# Mutations in an antibody Fv against a MarR family regulator

The target was a MarR family EPS-associated transcriptional regulator from Campylobacterota.

Target sequence: MQVTPEEKDHLQVMQHIEACSSQKELAQNVGFSVGKVNYVIKALLEKGYVKMHKFVKAENKKAYRYLLTKEGLKKKIGLTEAFIEIKKREYEVLQESLKQDKEKL

Starting Fv, numbered sequentially along each chain: VH: EVQLVESGGGLVQPGGSLRLSCAASGYTISDYAMNWVRQAPGKGLEWVGWIFLGINLTTYAADFKRRFTFSLDTSKSTAYLQMNSLRAEDTAVYYCAKLPEEEEGSIGGMDVWGQGTLVTVSS VL: DIQLTQSPSSLSASVGDRVTITCSASQDIEKDLNWYQQKPGKAPKVLIYFANSLESGVPSRFSGSGSGTDFTLTISSLQPEDFATYYCQQSMSARPTFGQGTKVEIK

The predicted pose of the binder on its target:
């Protein structure tokens, strides 16, 4: 089970996107440049995983928010499960390496 | 009142180039997505792409990505569609259309349309 | 891209008839579907946005319903000015798509 570098970037953005009101804020939260965030958001919008939605009742009439679509949530869940499995394997490798190093003492 | 007026259509030979204009009034064009939609004679509506300068996003339908370019001139309140390497199948009425200002929904909606401008690509 | 399929492609109806047009999406588009009316030689005009919200100035005989993948436009009592072509359009993705259209003709 593998997650590509691009899919990892997609997951990081999807994890924070609903809590942020701008690309600049999102960039700060995920640790990307604004240009990289713009590129990732464009890809997610084109795939239909994220949408920009205007709320009519917002006090600020420029209150567009980024929302995960249902398909986006399914994708996020699948990537999260894949990434958890990768992290479990990495943890097990490190544990065994540490055990072997300690046995040399 | 929000209005959109297309211009720049005409007859052009295959392989040629043409720039369409969409003059906008009644709103700030960088604050909303500007869509381009075309309709070949007797055919349905086909989305060409959109530009949303205020969030630095431009998207083209796949068939047009290499040949068509969108731009805005905010000082003239005008959007442009530059068409290159034109083919006979590009013959259509071309519309510009704007995302609704007052309505709830995703940003791909289109409530204000221009009258259209005819592009004919023929030998 | 998200494909939209309208049914029927054309229909003939009389003034006063109830007309129903359907639109099916290739994936879940939630409620991000719009309906447009187009008369010959004119630009399209939005009737319904967000699946079931009537645009200002559109007669109440027009209504929309549905969510997810299946949507319907209904004209409760067809009027002479309603003979036109109708299009659905999804606006969920950054790559909007249109249905192929439904032509409503006088019988």
């Amino acid at each position: 089970m593998q997650v590509t570098p691009e899919e990892k970037d997609h997951l990081q953005v999807m994890q924070h996107i609903e809590a942020c009101s701008s690309q600049k804020e999102l960039a700060q939260n995920v640790g990307f440049s604004v240009g990289k965030v713009n590129y990732v958001i464009k890809a997610l919008l084109e795939k239909g995983y994220v949408k920009m939605h205007k709320f009519v009742k917002a006090e600020n009439k420029k209150a567009y928010r980024y929302l995960l679509t249902k398909e986006g949530l399914k994708k996020k869940i699948g990537l999260t499960e894949a990434f958890i499995e990768i992290k479990k394997r990495e943890y097990e490798v490190l544990q065994e390496s540490l055990k072997q190093d300690k046995e040399k003492l | 009142e929000v209005q959109l007026v297309e211009s720049g259509g005409g007859l052009v030979q295959p392989g040629g180039s043409l720039r369409l204009s969409c003059a906008a009034s009644g709103y700030t064009i960088s604050d909303y997505a500007m869509n381009w939609v075309r309709q070949a004679p007797g055919k349905g509506l086909e989305w060409v792409g959109w530009i949303f300068l205020g969030i630095n996003l431009t998207t083209y339908a796949a068939d047009f990505k290499r040949r068509f370019t969108f731009s805005l001139d905010t000082s003239k309140s005008t959007a442009y569609l530059q068409m290159n390497s034109l083919r006979a199948e590009d013959t259509a009425v071309y519309y510009c259309a704007k995302l609704p200002e007052e309505e709830e929904g995703s940003i791909g909606g289109m409530d204000v349309w221009g009258q259209g401008t005819l592009v004919t690509v023929s030998s | 891209d998200i494909q939209l399929t309208q049914s029927p492609s054309s229909l003939s109806a009389s003034v006063g008839d109830r007309v129903t047009i359907t639109c099916s999406a290739s994936q879940d588009i939630e409620k991000d579907l719009n309906w447009y009316q187009q008369k010959p030689g004119k630009a399209p005009k939005v009737l319904i946005y967000f699946a079931n919200s009537l645009e200002s100035g559109v007669p109440s005989r027009f209504s929309g319903s549905g969510s997810g993948t299946d949507f319907t436009l209904t004209i409760s009592s067809l009027q002479p000015e309603d003979f036109a072509t109708y299009y659905c359009q999804q606006s969920m993705s950054a790559r909007p798509t249109f249905g192929q259209g439904t032509k409503v003709e006088i019988k």

All structures and binding effects described here were predicted computationally, and none was measured in the laboratory.

## Round 1: VH G105A + VL M92L

VH G105A + VL M92L came out ahead of the starting design in the prediction and became the running best. In CDR-H3, alanine preserved the glycine's main-chain hydrogen bond with target K54. In CDR-L3, leucine rested against target T69, as methionine had. Nearby, VH E104 lost contact with target V56. Both new residues are less flexible than their predecessors and may have steadied the loops, but neither was tested alone.

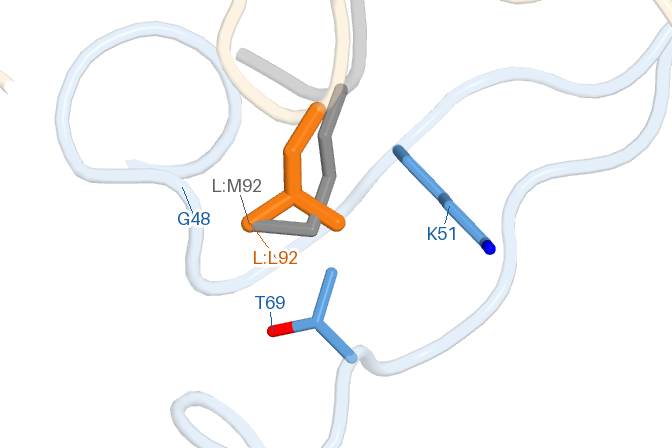
VL M92L beside target G48, K51 and T69, with the old side chain in gray, the new one in orange and target residues in blue. Dashes in these pictures mark polar contacts in a single prediction; the text counts only contacts that most of the models share.

## Round 2: VH L99G

VH L99G was predicted to be level with the running best and was not kept. Removing this CDR-H3 side chain ended its contact with target Y64, while VH I107 picked up a contact with the same tyrosine. That replacement may explain why the leucine was dispensable.

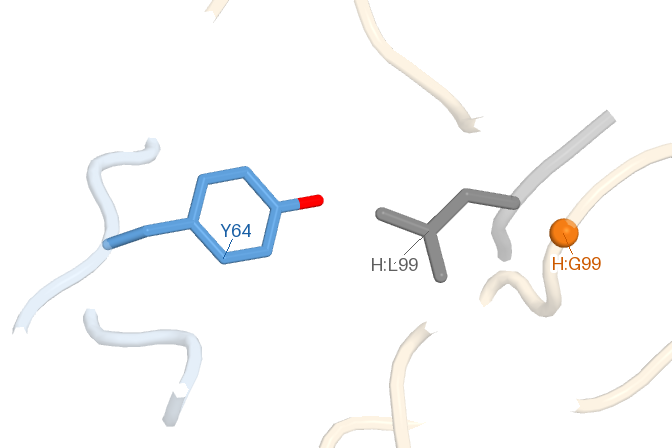
VH L99G shown with target Y64.

## Round 3: VH I107V + VH G108L + VL P96L

In the prediction, VH I107V + VH G108L + VL P96L came out ahead, and all three mutations were carried forward. The CDR-H3 isoleucine had lain against target M52, whereas the smaller valine reached M52, H53, K54 and Y64. Neither VH 108 nor VL 96 made lasting contact with the target, before or after.

Elsewhere, VH F52 met target M52, and VL S93 formed a hydrogen bond to the main chain of target E46. That glutamate lost its hydrogen bond with VH T59 and its contact with VL A94. Valine may have sat more snugly against the target strand, or the leucines may have reshaped the loops from behind; their contributions could not be separated.

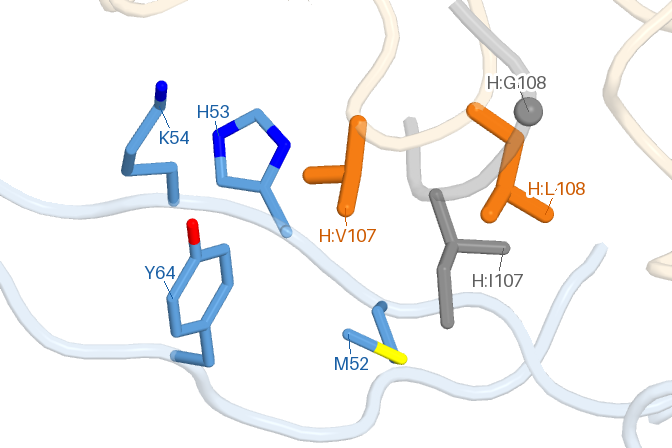
VH I107V and VH G108L with target M52, H53, K54 and Y64.

## Round 4: VH T58E + VH E104D + VL S53K

The combination VH T58E + VH E104D + VL S53K tied with the running best in the prediction and was set aside. VH 58, in CDR-H2, kept its hydrogen bond to target K42, which used the binder's main chain. VH E104 in CDR-H3 had no persistent contact in the running best, and the shorter aspartate only grazed target H53 and K54. VL 53, in CDR-L2, stayed clear of the target as either residue. VH T59 regained its hydrogen bond to target E46 without evident benefit.

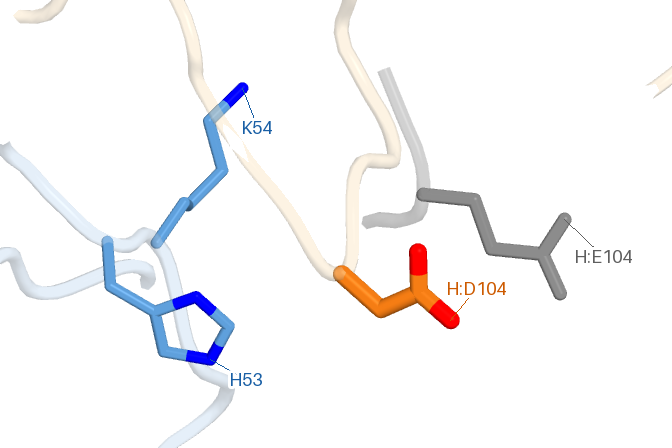
VH E104D near target H53 and K54.

## Round 5: VL A94L

VL A94L came out far behind in the prediction and was discarded. This CDR-L3 alanine had nestled against target L45, and the two residues had shared a main-chain hydrogen bond. Leucine still touched L45, but the bond disappeared, as did the contacts of VH T59 and VL R95 with target E46. A new salt bridge between VH E101 and target K62 did not compensate. The larger side chain probably held the loop too far from the target helix for the backbones to meet.

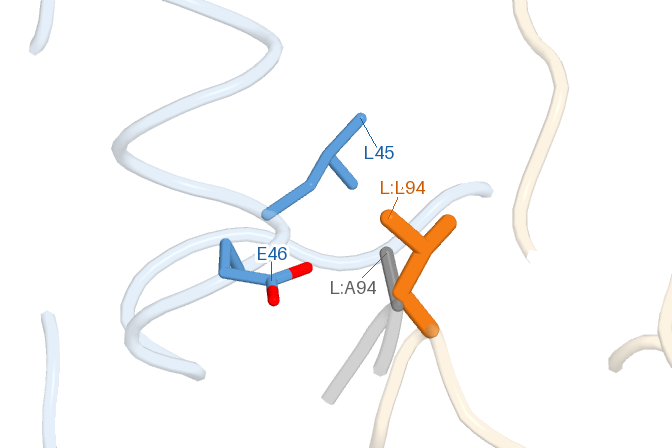
VL A94L with target L45 and E46.

## Round 6: VH E104D

On its own, VH E104D made no appreciable difference to the prediction, so the glutamate stayed. The aspartate again brushed target H53 and K54, where the glutamate had held no regular contact, and VH Y32 came to lie against target K62. The length of this acidic side chain appeared to matter little.

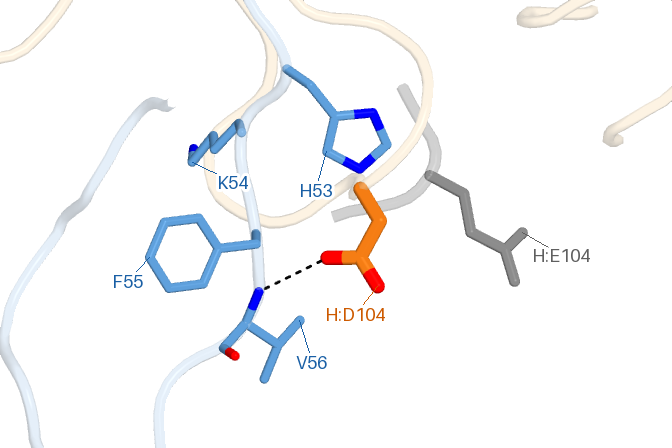
VH E104D with target H53, K54, F55 and V56, the old binder laid onto the new pose.

## Round 7: VH E104D + VL S53K

Pairing VH E104D with VL S53K left the predicted standing unchanged, and neither was adopted. This time the aspartate gained a contact with target V56, while VH P100 lost a main-chain hydrogen bond to target K54. The VL lysine, like the serine, found no partner. The aspartate's shifting contacts across rounds suggested a loosely held stretch of CDR-H3.

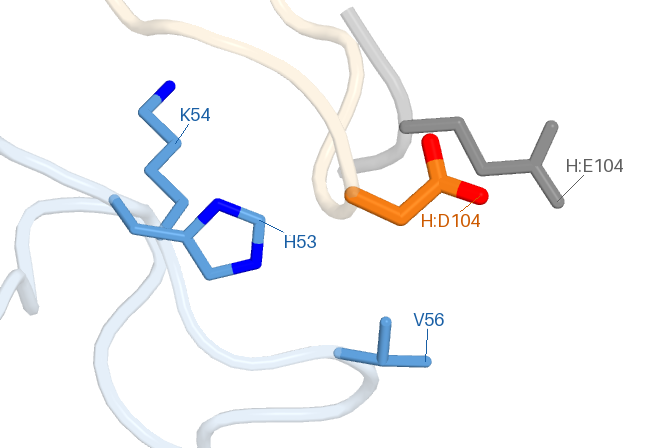
VH E104D near target H53, K54 and V56.

## Round 8: VH T58E + VH E104D

VH T58E + VH E104D came out even in the prediction, leaving the running best in place. The main-chain bond from VH 58 to target K42 persisted, and VH T59 again bonded to target E46. The aspartate added only glancing contact with target K54 and V56. Although this target surface is rich in lysine, neither new side chain formed a salt bridge.

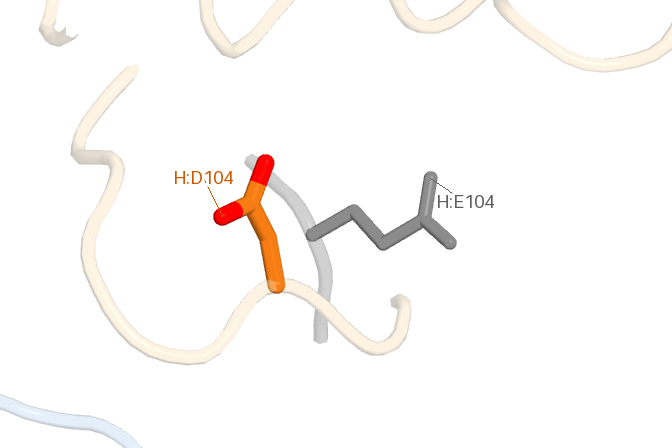
VH E104D, with no target residue close enough to be drawn.

## Round 9: VH V107K

With VH V107K, the design came out behind in the prediction, and valine was retained. The lysine held none of the valine's contacts with target M52, H53, K54 and Y64, and VH E101 lost its main-chain hydrogen bond to target K54. Gains elsewhere were not enough: VH I55 met target Y64, VH A105 met target H53, and VL R95 formed a salt bridge with target E46. A long, positive side chain was probably ill suited to a largely nonpolar patch next to a target lysine, which had accommodated both isoleucine and valine.

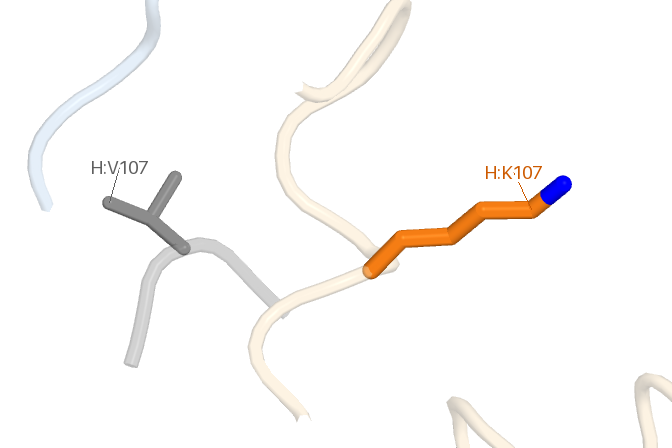
VH V107K with the old binder laid onto the new pose and no target residue close enough to be drawn.

## Round 10: VH T58E

Tested alone, VH T58E finished neither ahead nor behind in the prediction and was not taken up. Threonine and glutamate made the same main-chain hydrogen bond to target K42. Together with rounds 4 and 8, this suggested that backbone placement mattered more here than the side chain.

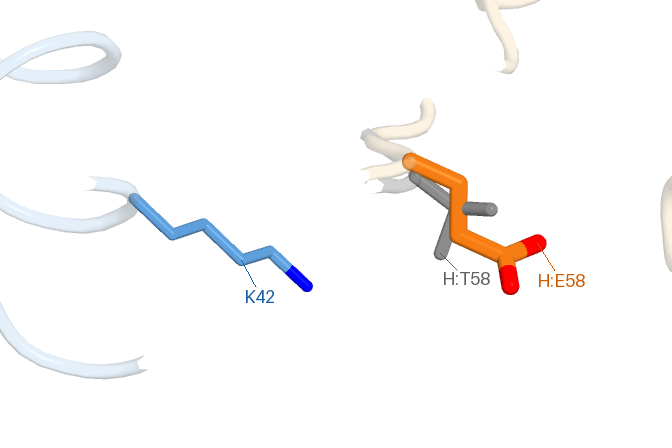
VH T58E beside target K42.

## Round 11: VL K31E

The charge reversal VL K31E was predicted to be on a par with the running best and was dropped. Neither residue engaged the target from this CDR-L1 position, although the neighboring VL E30 formed a salt bridge with target K51. Extra negative charge without a direct partner seemed to offer nothing.

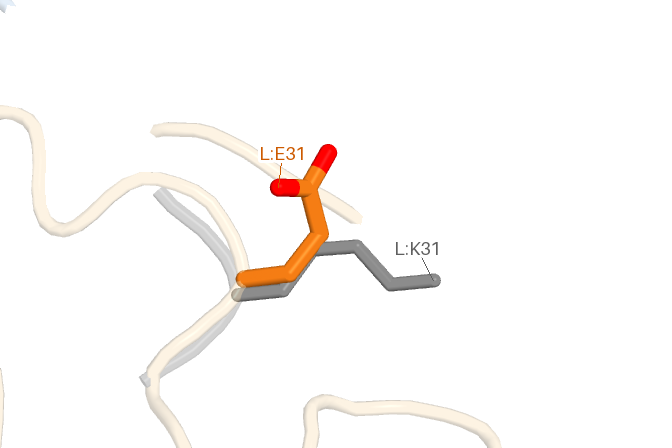
VL K31E, with no target residue near enough to be shown.

## Round 12: VH N56T

VH N56T also drew level in the prediction, and asparagine remained. This CDR-H2 position bonded to target N38 through its main chain both before and after the mutation, which probably explains why another small polar residue served equally well.

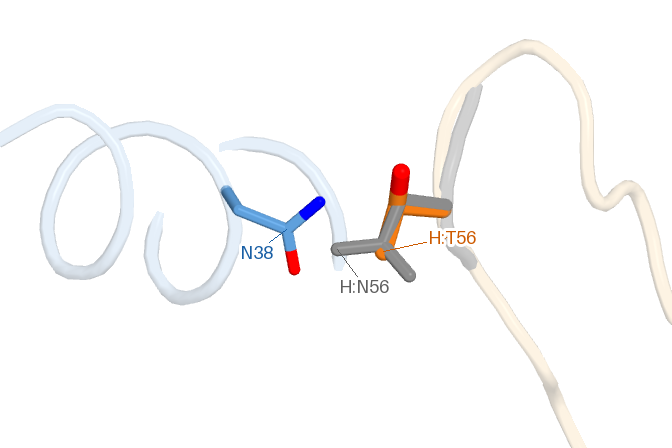
VH N56T beside target N38.

## Round 13: VH E102D + VL Q27W + VL E30Q

The prediction placed VH E102D + VL Q27W + VL E30Q alongside the running best, so none was kept. VH 102 only skimmed target K54 as either acid. In CDR-L1, VL Q27 had just reached target E71, whereas tryptophan spread over target K47, G48, Y49 and E71. The neutral VL Q30 lost the salt bridge to target K51 but still lay against target T69 and K70 and bonded to the K70 main chain. The added aromatic contact may have offset the lost charge pair, or both may have mattered little.

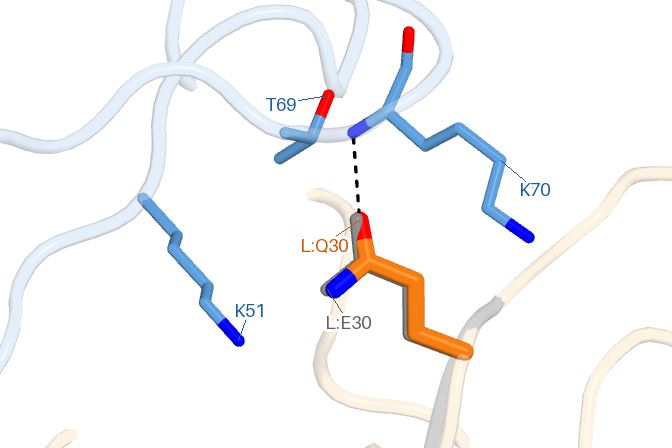
VL E30Q with target K51, T69 and K70.

## Round 14: VH L57P

VH L57P came out far behind in the prediction and was rejected. The leucine had leaned on target K42, but with proline the complex could not be modelled reliably, so its contacts were uncertain. Proline restricts the backbone and lacks an amide hydrogen. It may have distorted the CDR-H2 segment whose flanking residues bonded through their main chain to target N38 and K42.

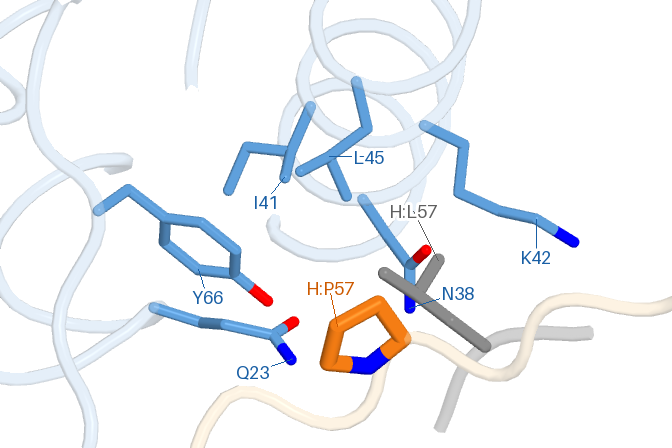
VH L57P with target Q23, N38, I41, K42, L45 and Y66.

## Round 15: VH N56P + VH E102R + VL L92F

Together, VH N56P + VH E102R + VL L92F fell far behind in the prediction and were not retained. VH P56 kept the main-chain bond to target N38 and added one to target Q23. VH R102, like the glutamate, made only marginal contact with target K54. VL F92 exchanged the leucine's contact with target T69 for contacts with target G48 and K51, including a main-chain bond to K51.

VL R95 gained a salt bridge with target E46, but VH P100 and E101 lost their main-chain bonds to target K54, and VL E30 no longer rested against target K70. Charge repulsion near that K54, crowding by phenylalanine or strain from proline could each have contributed, and none was isolated.

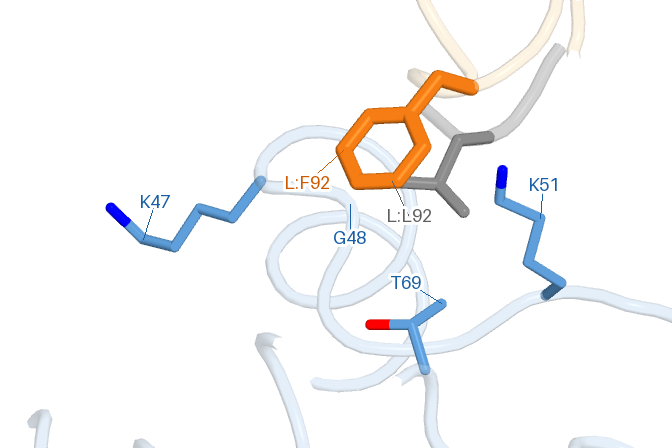
VL L92F with target K47, G48, K51 and T69.

## Round 16: VH E103H

VH E103H came out ahead in the prediction and became the running best. The CDR-H3 glutamate had lain against target V56, while histidine only lightly touched target K54 and V56. Elsewhere, VH Y32 met target K54, VH I55 met target Y64, and VH T59 bonded to target E46. Contacts of VH F52 with target M52 and VL E30 with target K70 lapsed, as did the bond from VH P100 to target K54.

The histidine's own contacts did not explain the gain. Removing a charge from a run of glutamates may have let the loop settle more favorably.

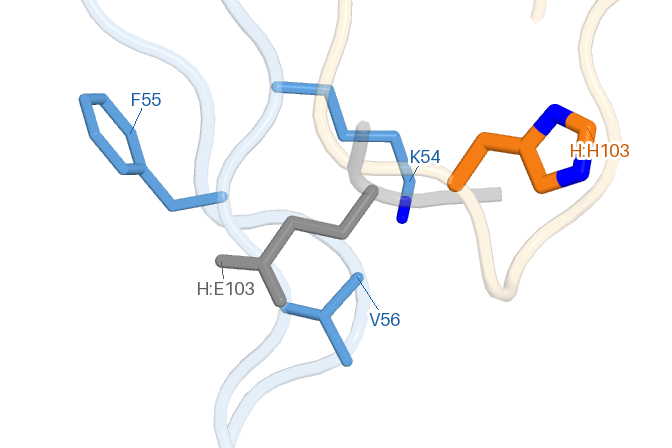
VH E103H with target K54, F55 and V56.

## The final design

The best design overall was that of round 16, carrying VH E103H + G105A + I107V + G108L and VL M92L + P96L. It came out far ahead of the starting Fv in the prediction, with a confidently modelled interface.

Final sequence: VH: EVQLVESGGGLVQPGGSLRLSCAASGYTISDYAMNWVRQAPGKGLEWVGWIFLGINLTTYAADFKRRFTFSLDTSKSTAYLQMNSLRAEDTAVYYCAKLPEEHEASVLGMDVWGQGTLVTVSS VL: DIQLTQSPSSLSASVGDRVTITCSASQDIEKDLNWYQQKPGKAPKVLIYFANSLESGVPSRFSGSGSGTDFTLTISSLQPEDFATYYCQQSLSARLTFGQGTKVEIK

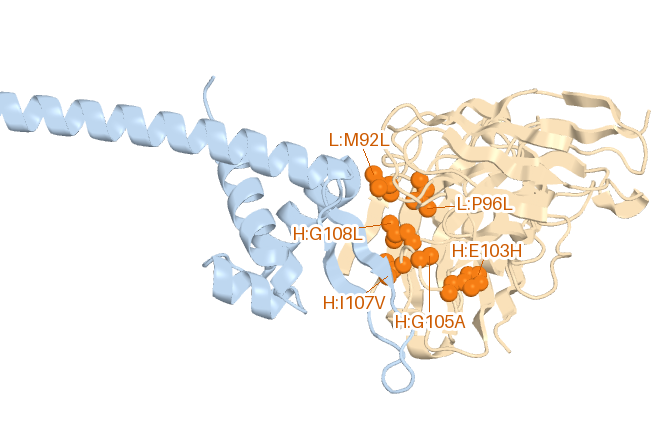
The whole final complex, with the target in pale blue, the binder in pale orange and side chains that differ from the start as orange spheres.

## What the predictions favored against this target

The predictions favored close backbone contact supported by compact nonpolar side chains. In CDR-H3, VH A105 and V107 paired their main chains with the target strand at K54 and M52, and VH E101 added a main-chain bond to K54. VH 107 suited a branched hydrophobic residue against target M52 and Y64. In CDR-L3, VL 94 appeared to need a small residue such as alanine to bond with target L45, while VL L92 covered target G48 and T69. Target E46 was held by VH T59 and VL S93, A94 and R95.

In CDR-H2, VH 55, 56 and 58 offered main-chain bonds to target Q23, N38 and K42, with the nonpolar VH I55 against target M52 and Y64 and VH L57 against target N38 and K42. The acidic VL D28, E30 and D32 paired with target K70 and K51, although VL E30 was replaceable in one combination. Histidine was preferred to glutamate at VH 103, and the substitutions tried at VH 58, 99 and 104 and VL 31 and 53 changed little, as did threonine at VH 56.

The predictions argued against leucine at VL 94, lysine at VH 107, proline at VH 57 and the combination VH N56P + VH E102R + VL L92F. Despite the target's many lysines, added negative charge brought no predicted benefit at the positions tried.